# Designing an antibody Fv against the CCN1 VWFC domain

The target is the VWFC domain of human CCN family member 1.

Target sequence: RPCEYNSRIYQNGESFQPNCKHQCTCIDGAVGCIPLCPQELSLPNLGCPNPRLVKVTGQCCEEWVCD

Starting Fv, numbered sequentially along each chain: VH: QVQLVQSGAEVKKPGSSVKVSCKASGYTFTYYYMHWVRQAPGQGLEWMGEILAYYGYTDYNQRFKGRVTITADESTSTAYMELSSLRSEDTAVYYCARSHSASPFGLAIWGQGTLVTVSS VL: DIVMTQTPLSLSVTPGQPASISCRSSQSDPDPNFPDFLHWYLQKPGQSPQLLIYEVSNRASGVPDRFSGSGSGTDFTLKISRVEAEDVGVYYCMQDLGNESTFGQGTKLEIK

A model of the two together, with the target as the first chain:
């Protein structure tokens, strides 16, 4: 079955990007999404005091920054 | 009819773990995000994490620092949330919630909630 | 670390009067090409939350048209054109900013 998302019709199995951080697929009438910025999902380990995500000019995905 | 039925209330000691179940019916379980949200007594809602079984994808609120594990059993259409190293401040009602068909982050269907009490 | 701030935290409304609830994201630099994943929920006394508005302005199934949502970027608003007794409860906004989902602290609506 097709999906309707933001007033658009997507066919079953069709992929689209509602934002730069997610890729979505029409799954038989349901919209399922996965992240495109997996590095934002993994906290830095040892040697990164006060970790925080920052925007980087020219790219959607944010990057971890330490002190 | 779409339903989410959660496991019953639990009383736990500090330092132990709890695993809450959420059995889904009336839809294709793997096609929708299942989210977990908790609410401490007299407090607001706190997002804990999510699972999309179609992709095998999970994501967690970093405030829990790896204490939360969300899993799914496709054969029983049941999602699970396990919270370890329990503290008294983890006393809350825990909800599962399924995504909206047109918005994977809008929480359209909610379970009845599971009260978890952490006390010595 | 994104905080969603709701104002007011509490309001008391005479039936038939309008109500407005504001939700503000602490993120100072929203991407204008980025869709707003901002949702509104109502938790009536003793009940689980229920979805009212998804993605800023779309009413969920069964939600009366007296509820409307608007906003963009960091500032979002839920409006109830004429409050009814059944609207009593706590209202929450929720936003996915691409790195986590966050609820506002809630707005309690009571009938005067």

All structures and outcomes here are predicted rather than measured, and real binding may differ.

## Mutant 1: heavy L52Y and S101E

Heavy Leu52 sits in CDR-H2 and heavy Ser101 in CDR-H3. Neither has contacts we can assign, since the starting Fv cannot be placed reliably on the target.

Together the changes are predicted to be helpful, and this mutant becomes the template for further changes. Heavy Tyr52 lies against target Gly32, while heavy Glu101 touches target Ala30 and makes a main-chain hydrogen bond with target Val31. Glycine leaves room for a ring to approach the strand, which may help settle the Fv, but neither change can be credited alone.

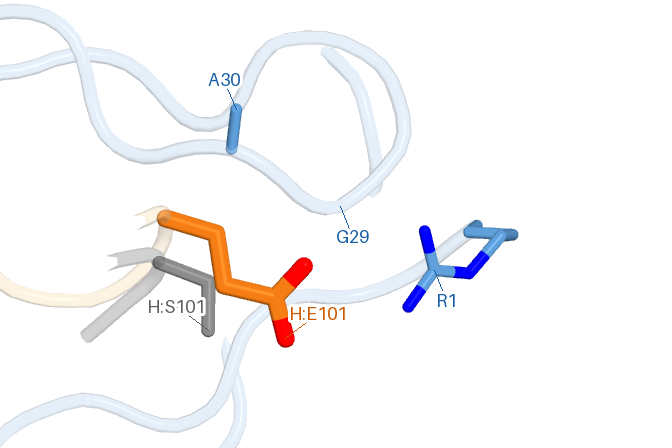
Heavy S101E, with the old side chain in gray, the new one in orange, and target Arg1, Gly29 and Ala30 in blue. Here and below, any dashes link polar atoms that lie close in one sampled model; only those that persist from model to model count as bonds in the text.

## Mutant 2: light E55H

Light Glu55, in CDR-L2, only grazes target Tyr5 and Asn6. Histidine is predicted to be slightly helpful and joins the template. It packs against target Tyr5, probably a better partner for an imidazole than for a carboxylate. Light Pro35 also reaches target Asn6, while heavy Pro104 leaves target Cys33 and light Phe34 leaves target Lys21.

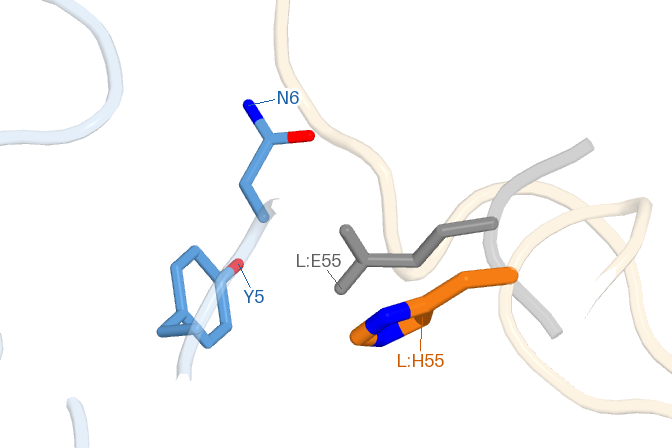
Light E55H beside target Tyr5 and Asn6.

## Mutant 3: heavy Y31M and E101N, light F34H

Heavy Tyr31 in CDR-H1 covers target Ile27 and Asp28, and light Phe34 in CDR-L1 rests on target Pro18 and His22. Heavy Glu101, besides its strand contacts, forms a salt bridge with target Arg1.

The combination is predicted to be very harmful and is dropped. No reliable binding mode remains. Giving up two large hydrophobic rings and a charge may be too much at once, though their shares cannot be separated.

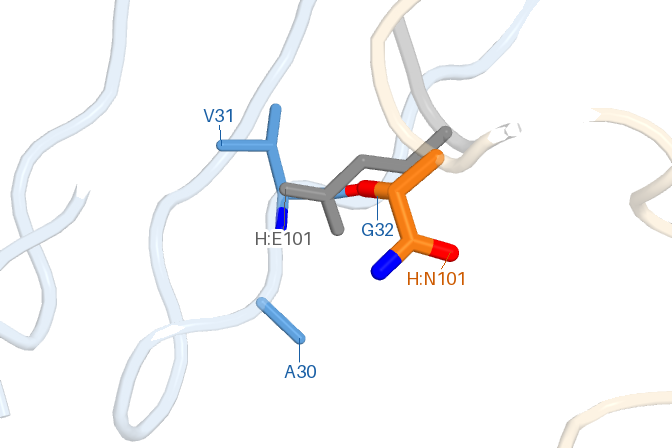
Heavy E101N with target Ala30, Val31 and Gly32, the template superposed on the mutant's pose.

## Mutant 4: heavy Y32L, Y54F and E101M

Heavy Tyr32 in CDR-H1 contacts target Ala30, heavy Tyr54 in CDR-H2 contacts target Ile27, and heavy Glu101 engages target Arg1, Ala30 and Val31.

These changes are predicted to be harmful, so the template stands. The placement of the Fv becomes uncertain. Each change removes a polar group, but there are no trustworthy contacts to show which loss matters.

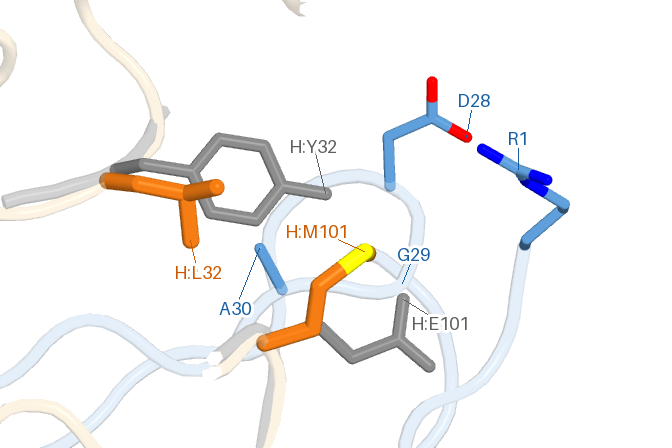
Heavy E101M and Y32L near target Arg1, Asp28, Gly29 and Ala30.

## Mutant 5: heavy Y55M, light F34L and P35Y

Heavy Tyr55 in CDR-H2 hydrogen-bonds to target Thr25 and leans on target Ile34. In CDR-L1, light Phe34 touches target Pro18 and His22, and light Pro35 touches target Tyr5 and Asn6.

The set is predicted to be harmless, but offers no gain and is not kept. Heavy Met55 still meets target Ile34, light Leu34 finds target Lys21, and light Tyr35 lies on target Asn19 and His22, hydrogen-bonding to the latter. Light Asp29 gains a backbone hydrogen bond with target Lys55, while light Asp31 nears the like charge of target Glu62. Gains and losses plausibly cancel.

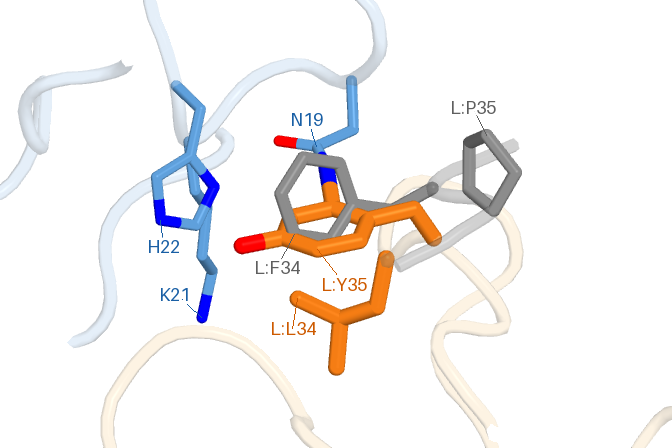
Light F34L and P35Y with target Asn19, Lys21 and His22, the template overlaid on the mutant's pose.

## Mutant 6: heavy Y55F, light H55E

Heavy Tyr55, on target Ile34, loses the hydroxyl that bonds to target Thr25. Light His55, on target Tyr5, reverts to glutamate.

Predicted to be harmful, the pair is discarded. The Fv shifts: heavy Phe55 contacts target Cys33 and Ile34, and light Glu55 touches and hydrogen-bonds to target Tyr5. CDR-H2 gains other contacts, but heavy Tyr31 loses target Asp28, and CDR-L1 loses its packing on target His22 and Asn6. Mutant 2 suggests that the reversion accounts for part of the cost.

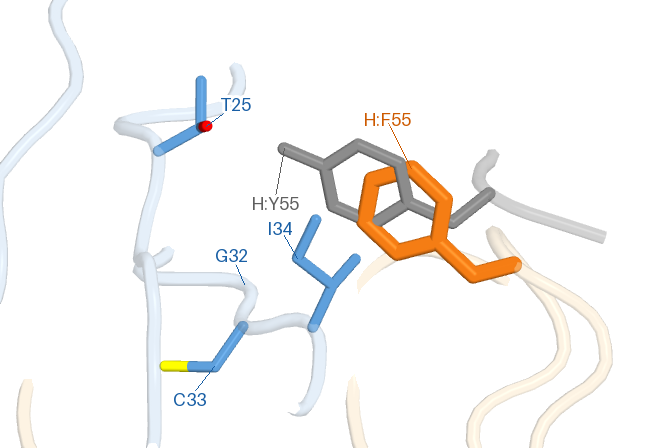
Heavy Y55F among target Thr25, Gly32, Cys33 and Ile34.

## Mutant 7: light F34Y

This adds a hydroxyl to light Phe34, the ring against target Pro18 and His22. The addition is predicted to be very harmful, and phenylalanine stays. The Fv no longer docks convincingly, perhaps because the hydroxyl finds no suitable partner where the ring normally sits.

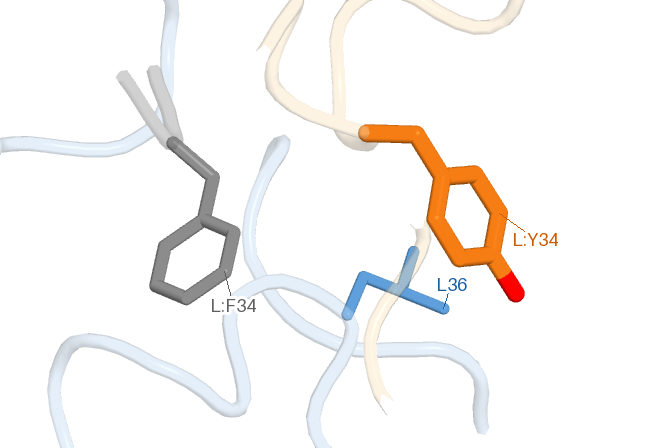
Light F34Y with target Leu36, the template superposed on the mutant's pose.

## Mutant 8: light D31N

Light Asp31 in CDR-L1 hydrogen-bonds to target Asn19. Replacing the acid with its amide is predicted to be harmful and is not adopted. The complex becomes poorly defined. Since asparagine is similar in size and can also hydrogen-bond, the charge probably matters, perhaps because target Lys21 is nearby.

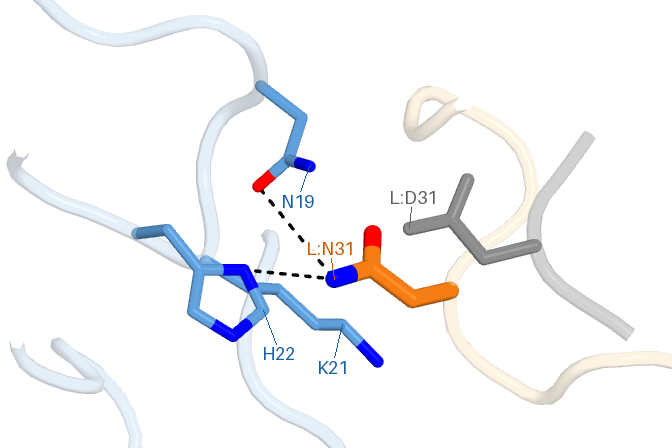
Light D31N with target Asn19, Lys21 and His22, the template overlaid on the mutant's pose.

## Mutant 9: heavy Y54W

Heavy Tyr54 rests on target Ile27. Tryptophan here is predicted to be helpful, giving a new template. It keeps the same partner, while light Pro35 loses touch with target Asn6. The broader indole may cover the isoleucine better, though the contacts alone do not explain the gain.

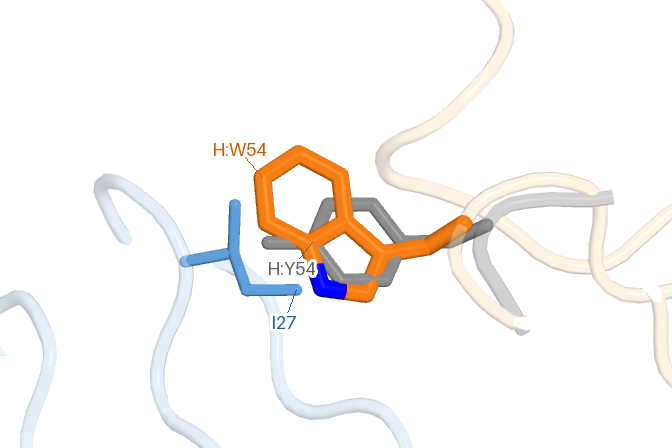
Heavy Y54W against target Ile27.

## Mutant 10: heavy W54Y, Y55F and A102S

Heavy Trp54 lies on target Ile27, and heavy Tyr55 now simply packs against target Ile34. Heavy Ala102 in CDR-H3 scarcely reaches target Glu4 and Tyr5.

The trio is predicted to be helpful, and all of it enters the template. Heavy Tyr54 and Phe55 keep their respective isoleucines, and heavy Ser102 hydrogen-bonds to the backbone of target Glu4. A small hydroxyl securing that strand is an attractive explanation, but serine is not tested alone.

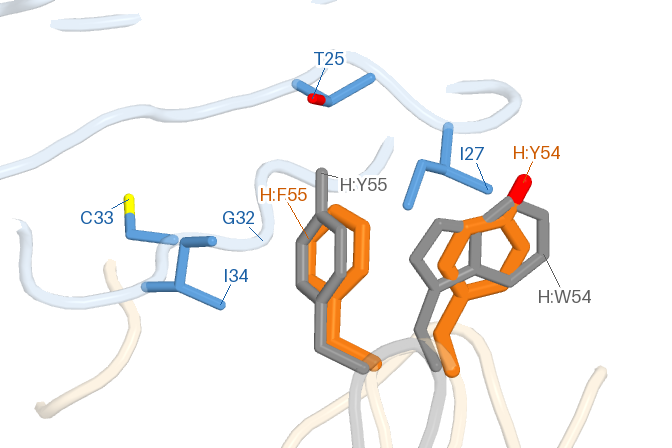
Heavy Y55F and W54Y with target Thr25, Ile27, Gly32, Cys33 and Ile34.

## Mutant 11: heavy Y33E, S99P and E101S

Heavy Tyr33 in CDR-H1 hydrogen-bonds to the backbone of target Cys33. In CDR-H3, heavy Ser99 has no consistent partner, while heavy Glu101 meets target Arg1, Ala30 and Val31.

This mutant is predicted to be harmful and is set aside. Heavy Glu33 hardly reaches target Cys33, and heavy Ser101 retains only the main-chain bond to target Val31. Thinner contact along this strand probably outweighs what heavy Gln62 gains at target Ser42 and Leu43; the proline could also strain its loop.

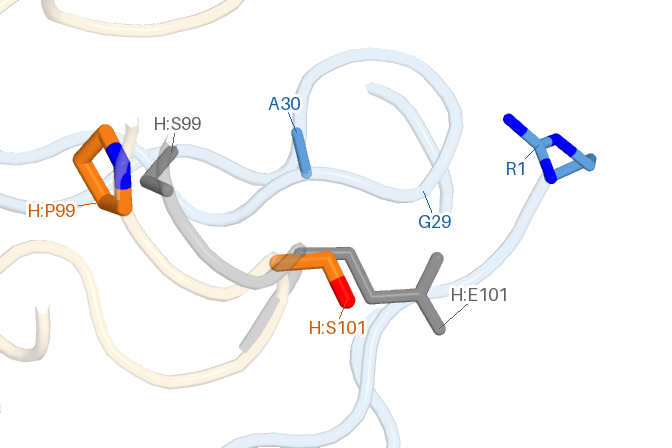
Heavy E101S and S99P with target Arg1, Gly29 and Ala30.

## Mutant 12: heavy Y32F and Y33W

Heavy Tyr32 touches target Ala30, and heavy Tyr33 bonds to the main chain of target Cys33. These aromatic swaps are predicted to be very harmful, leaving the template unchanged.

Yet both interactions survive, and heavy Gln62, Glu101 and Pro104 even add packing, so the contacts do not explain the result. One possibility is that an indole is too bulky at heavy position 33.

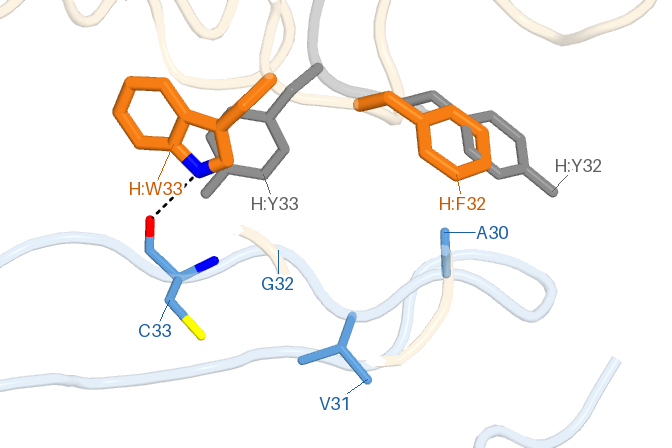
Heavy Y33W and Y32F along target Ala30, Val31, Gly32 and Cys33.

## Mutant 13: heavy F55Y

Heavy Phe55, on target Ile34, regains its hydroxyl. The change is predicted to be harmless, with no real benefit, so the template keeps phenylalanine.

The hydrogen bond to target Thr25 returns, and among smaller adjustments light Phe37 meets target Asn19 while light Asn99 leaves target Leu41. The bond may only repay the cost of desolvating the hydroxyl. This also makes heavy Y55F an unlikely source of the gain in mutant 10.

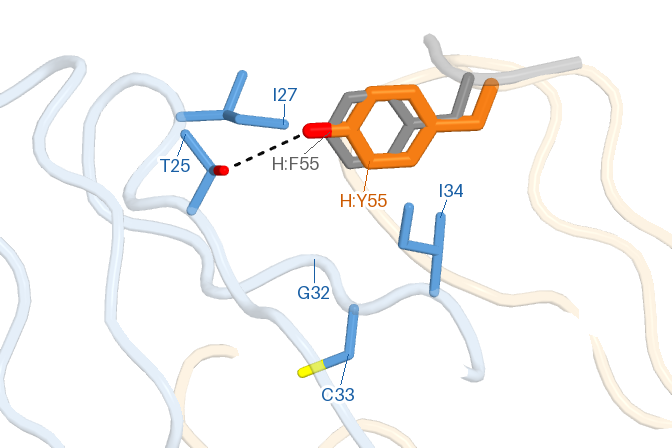
Heavy F55Y with target Thr25, Ile27, Gly32, Cys33 and Ile34.

## Mutant 14: heavy E101P, light N33D

Heavy Glu101 pairs its backbone with target Val31 and contacts target Arg1 and Ala30. Light Asn33 in CDR-L1 just brushes target Asn19 and Cys20.

The pair is predicted to be very harmful and is rejected. No dependable pose emerges. Proline lacks an amide hydrogen and restricts the main chain, so it could break the backbone pairing, although the new light-chain charge may contribute.

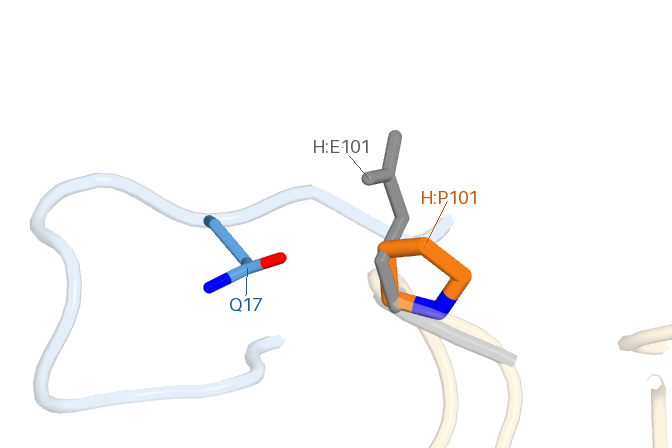
Heavy E101P with target Gln17, the template superposed on the mutant's pose.

## Mutant 15: heavy Y32L

Heavy Tyr32 sits against target Ala30. Leucine is predicted to be harmless here, though no better, and is not carried forward.

It covers the same alanine, suggesting that a ring is unnecessary. Heavy Glu101 trades target Arg1 and Ala30 for target Gly29, while heavy Phe55 reaches target Cys33 and heavy Gln62 reaches target Leu43. The salt bridge therefore looks replaceable.

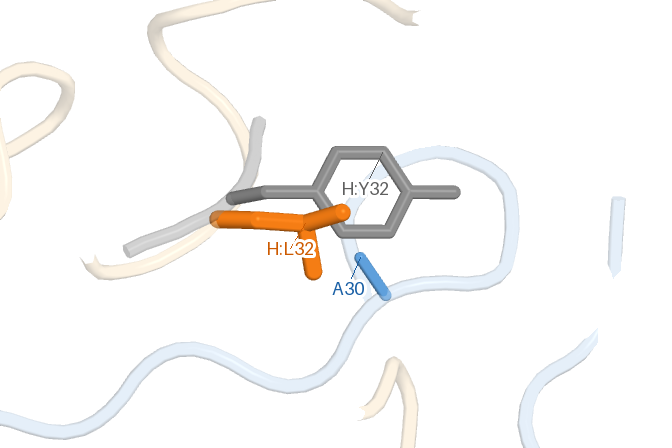
Heavy Y32L next to target Ala30.

## Mutant 16: heavy Y33F, light N33D and F34W

Heavy Tyr33 bonds to the backbone of target Cys33, and light Asn33 skims target Asn19 and Cys20. In this template, light Phe34 lies against target Asn19, Lys21 and His22.

Taken together, the changes are predicted to be harmful, and none is kept. Heavy Phe33 rests on target Gly32 and Cys33 without the hydrogen bond, and light Asp33 grazes target Pro18. Light Trp34 spreads over target Tyr5, Asn6, Pro18 and Asn19, bonding to the tyrosine, and light Asp29 gains a salt bridge to target Lys55. These additions may not repay the lost backbone bond and the ring's departure from target Lys21 and His22.

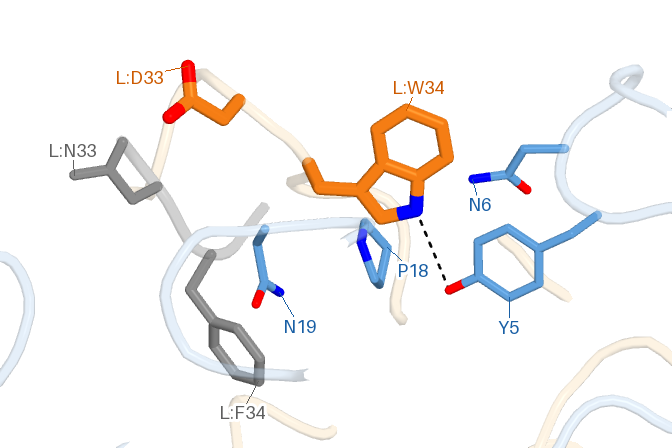
Light F34W and N33D with target Tyr5, Asn6, Pro18 and Asn19, the template overlaid on the mutant's pose.

## Mutant 17: heavy Y31M and P104Y, light H55Y

Heavy Tyr31 covers target Ile27 and Asp28, and heavy Pro104 in CDR-H3 makes marginal contact with target Val31 and Cys33. Light His55 rests on target Tyr5 and hydrogen-bonds to target Asn6.

The template stays, as this set is predicted to be very harmful. The Fv has no clear position on the target. The new tyrosines may crowd the interface, and heavy Y31M, shared with mutant 3, is also suspect but unproven.

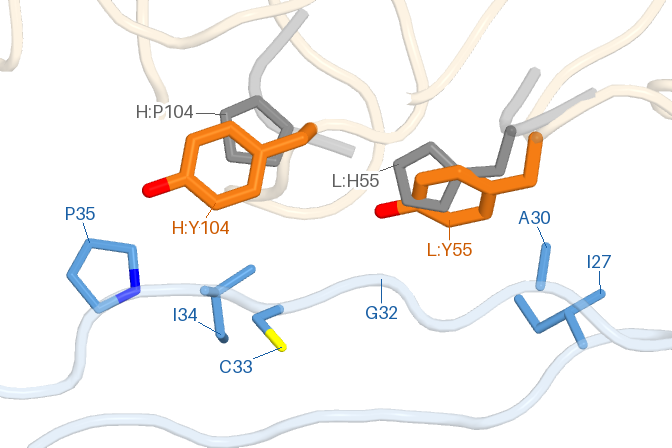
Light H55Y and heavy P104Y with target Ile27, Ala30 and Gly32 through Pro35, the template superposed on the mutant's pose.

## Mutant 18: heavy Y32I, Y33M and E101V

Heavy Tyr32 touches target Ala30, heavy Tyr33 bonds to the backbone of target Cys33, and heavy Glu101 engages target Arg1, Ala30 and Val31.

Making all three nonpolar is predicted to be harmless but no improvement, so the template is retained. Heavy Ile32 and Val101 both contact target Ala30, and the main-chain bond to target Val31 persists. Heavy Met33 lies along target Gly32 and Cys33. Heavy Tyr52 bonds to the backbone of target Gly32 and extends over target Cys33 and Ile34, as heavy Phe55 leaves that isoleucine. This rearrangement probably compensates for the lost polar interactions.

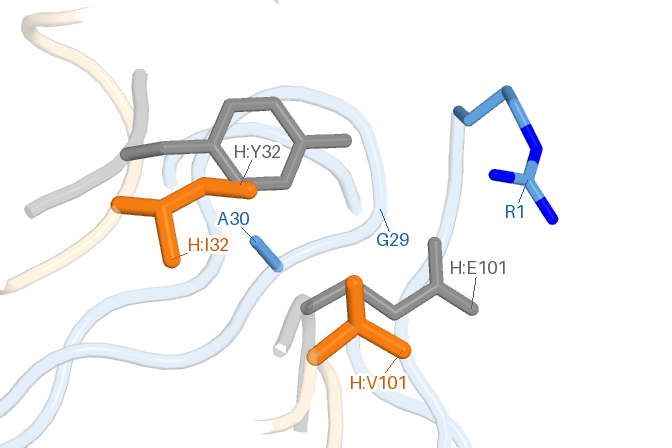
Heavy E101V and Y32I near target Arg1, Gly29 and Ala30.

## What the target wants

The best design overall is mutant 10, carrying heavy L52Y, Y55F, S101E and A102S with light E55H. Its predicted binding is far better than that of the starting Fv, though the interface is modelled with only moderate confidence.

Final sequence: VH: QVQLVQSGAEVKKPGSSVKVSCKASGYTFTYYYMHWVRQAPGQGLEWMGEIYAYFGYTDYNQRFKGRVTITADESTSTAYMELSSLRSEDTAVYYCARSHESSPFGLAIWGQGTLVTVSS VL: DIVMTQTPLSLSVTPGQPASISCRSSQSDPDPNFPDFLHWYLQKPGQSPQLLIYHVSNRASGVPDRFSGSGSGTDFTLKISRVEAEDVGVYYCMQDLGNESTFGQGTKLEIK

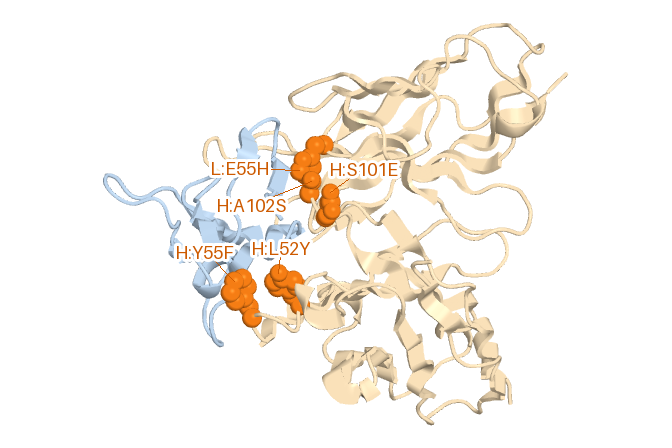
The whole final complex, with the target pale blue, the Fv pale orange and side chains that differ from the start as orange spheres.

The predictions favor a heavy chain that follows the target strand from Ala30 to Pro35. Heavy position 101 pairs with the backbone of target Val31, and this appears more important than its salt bridge. Heavy Tyr33 bonds to the backbone of target Cys33, and heavy Ser102 to that of target Glu4. Rings cover the surrounding surface: heavy Tyr31 and Tyr54 on target Ile27, heavy Tyr52 on target Gly32, heavy Phe55 on target Ile34 and heavy Tyr57 on target Pro35.

The heavy chain has some latitude. Position 32 accepts leucine, 55 accepts tyrosine, and tryptophan is favored at 54 when tested alone. Methionine at 33 and valine at 101 are tolerated together with isoleucine at 32.

On the light chain, the predictions favor His55 against target Tyr5 and Asn6, an acidic Asp31 forming a salt bridge with target Lys21, and Phe34 against target Asn19, Lys21 and His22. Light Pro35 and Asn99 add packing on target Asn19 and Leu41, respectively.

The clearest changes to avoid are light F34Y and D31N, each predicted to be harmful alone. Proline at heavy 101, tryptophan at heavy 33 and methionine at heavy 31 also look unfavorable, although that evidence comes only from combined changes.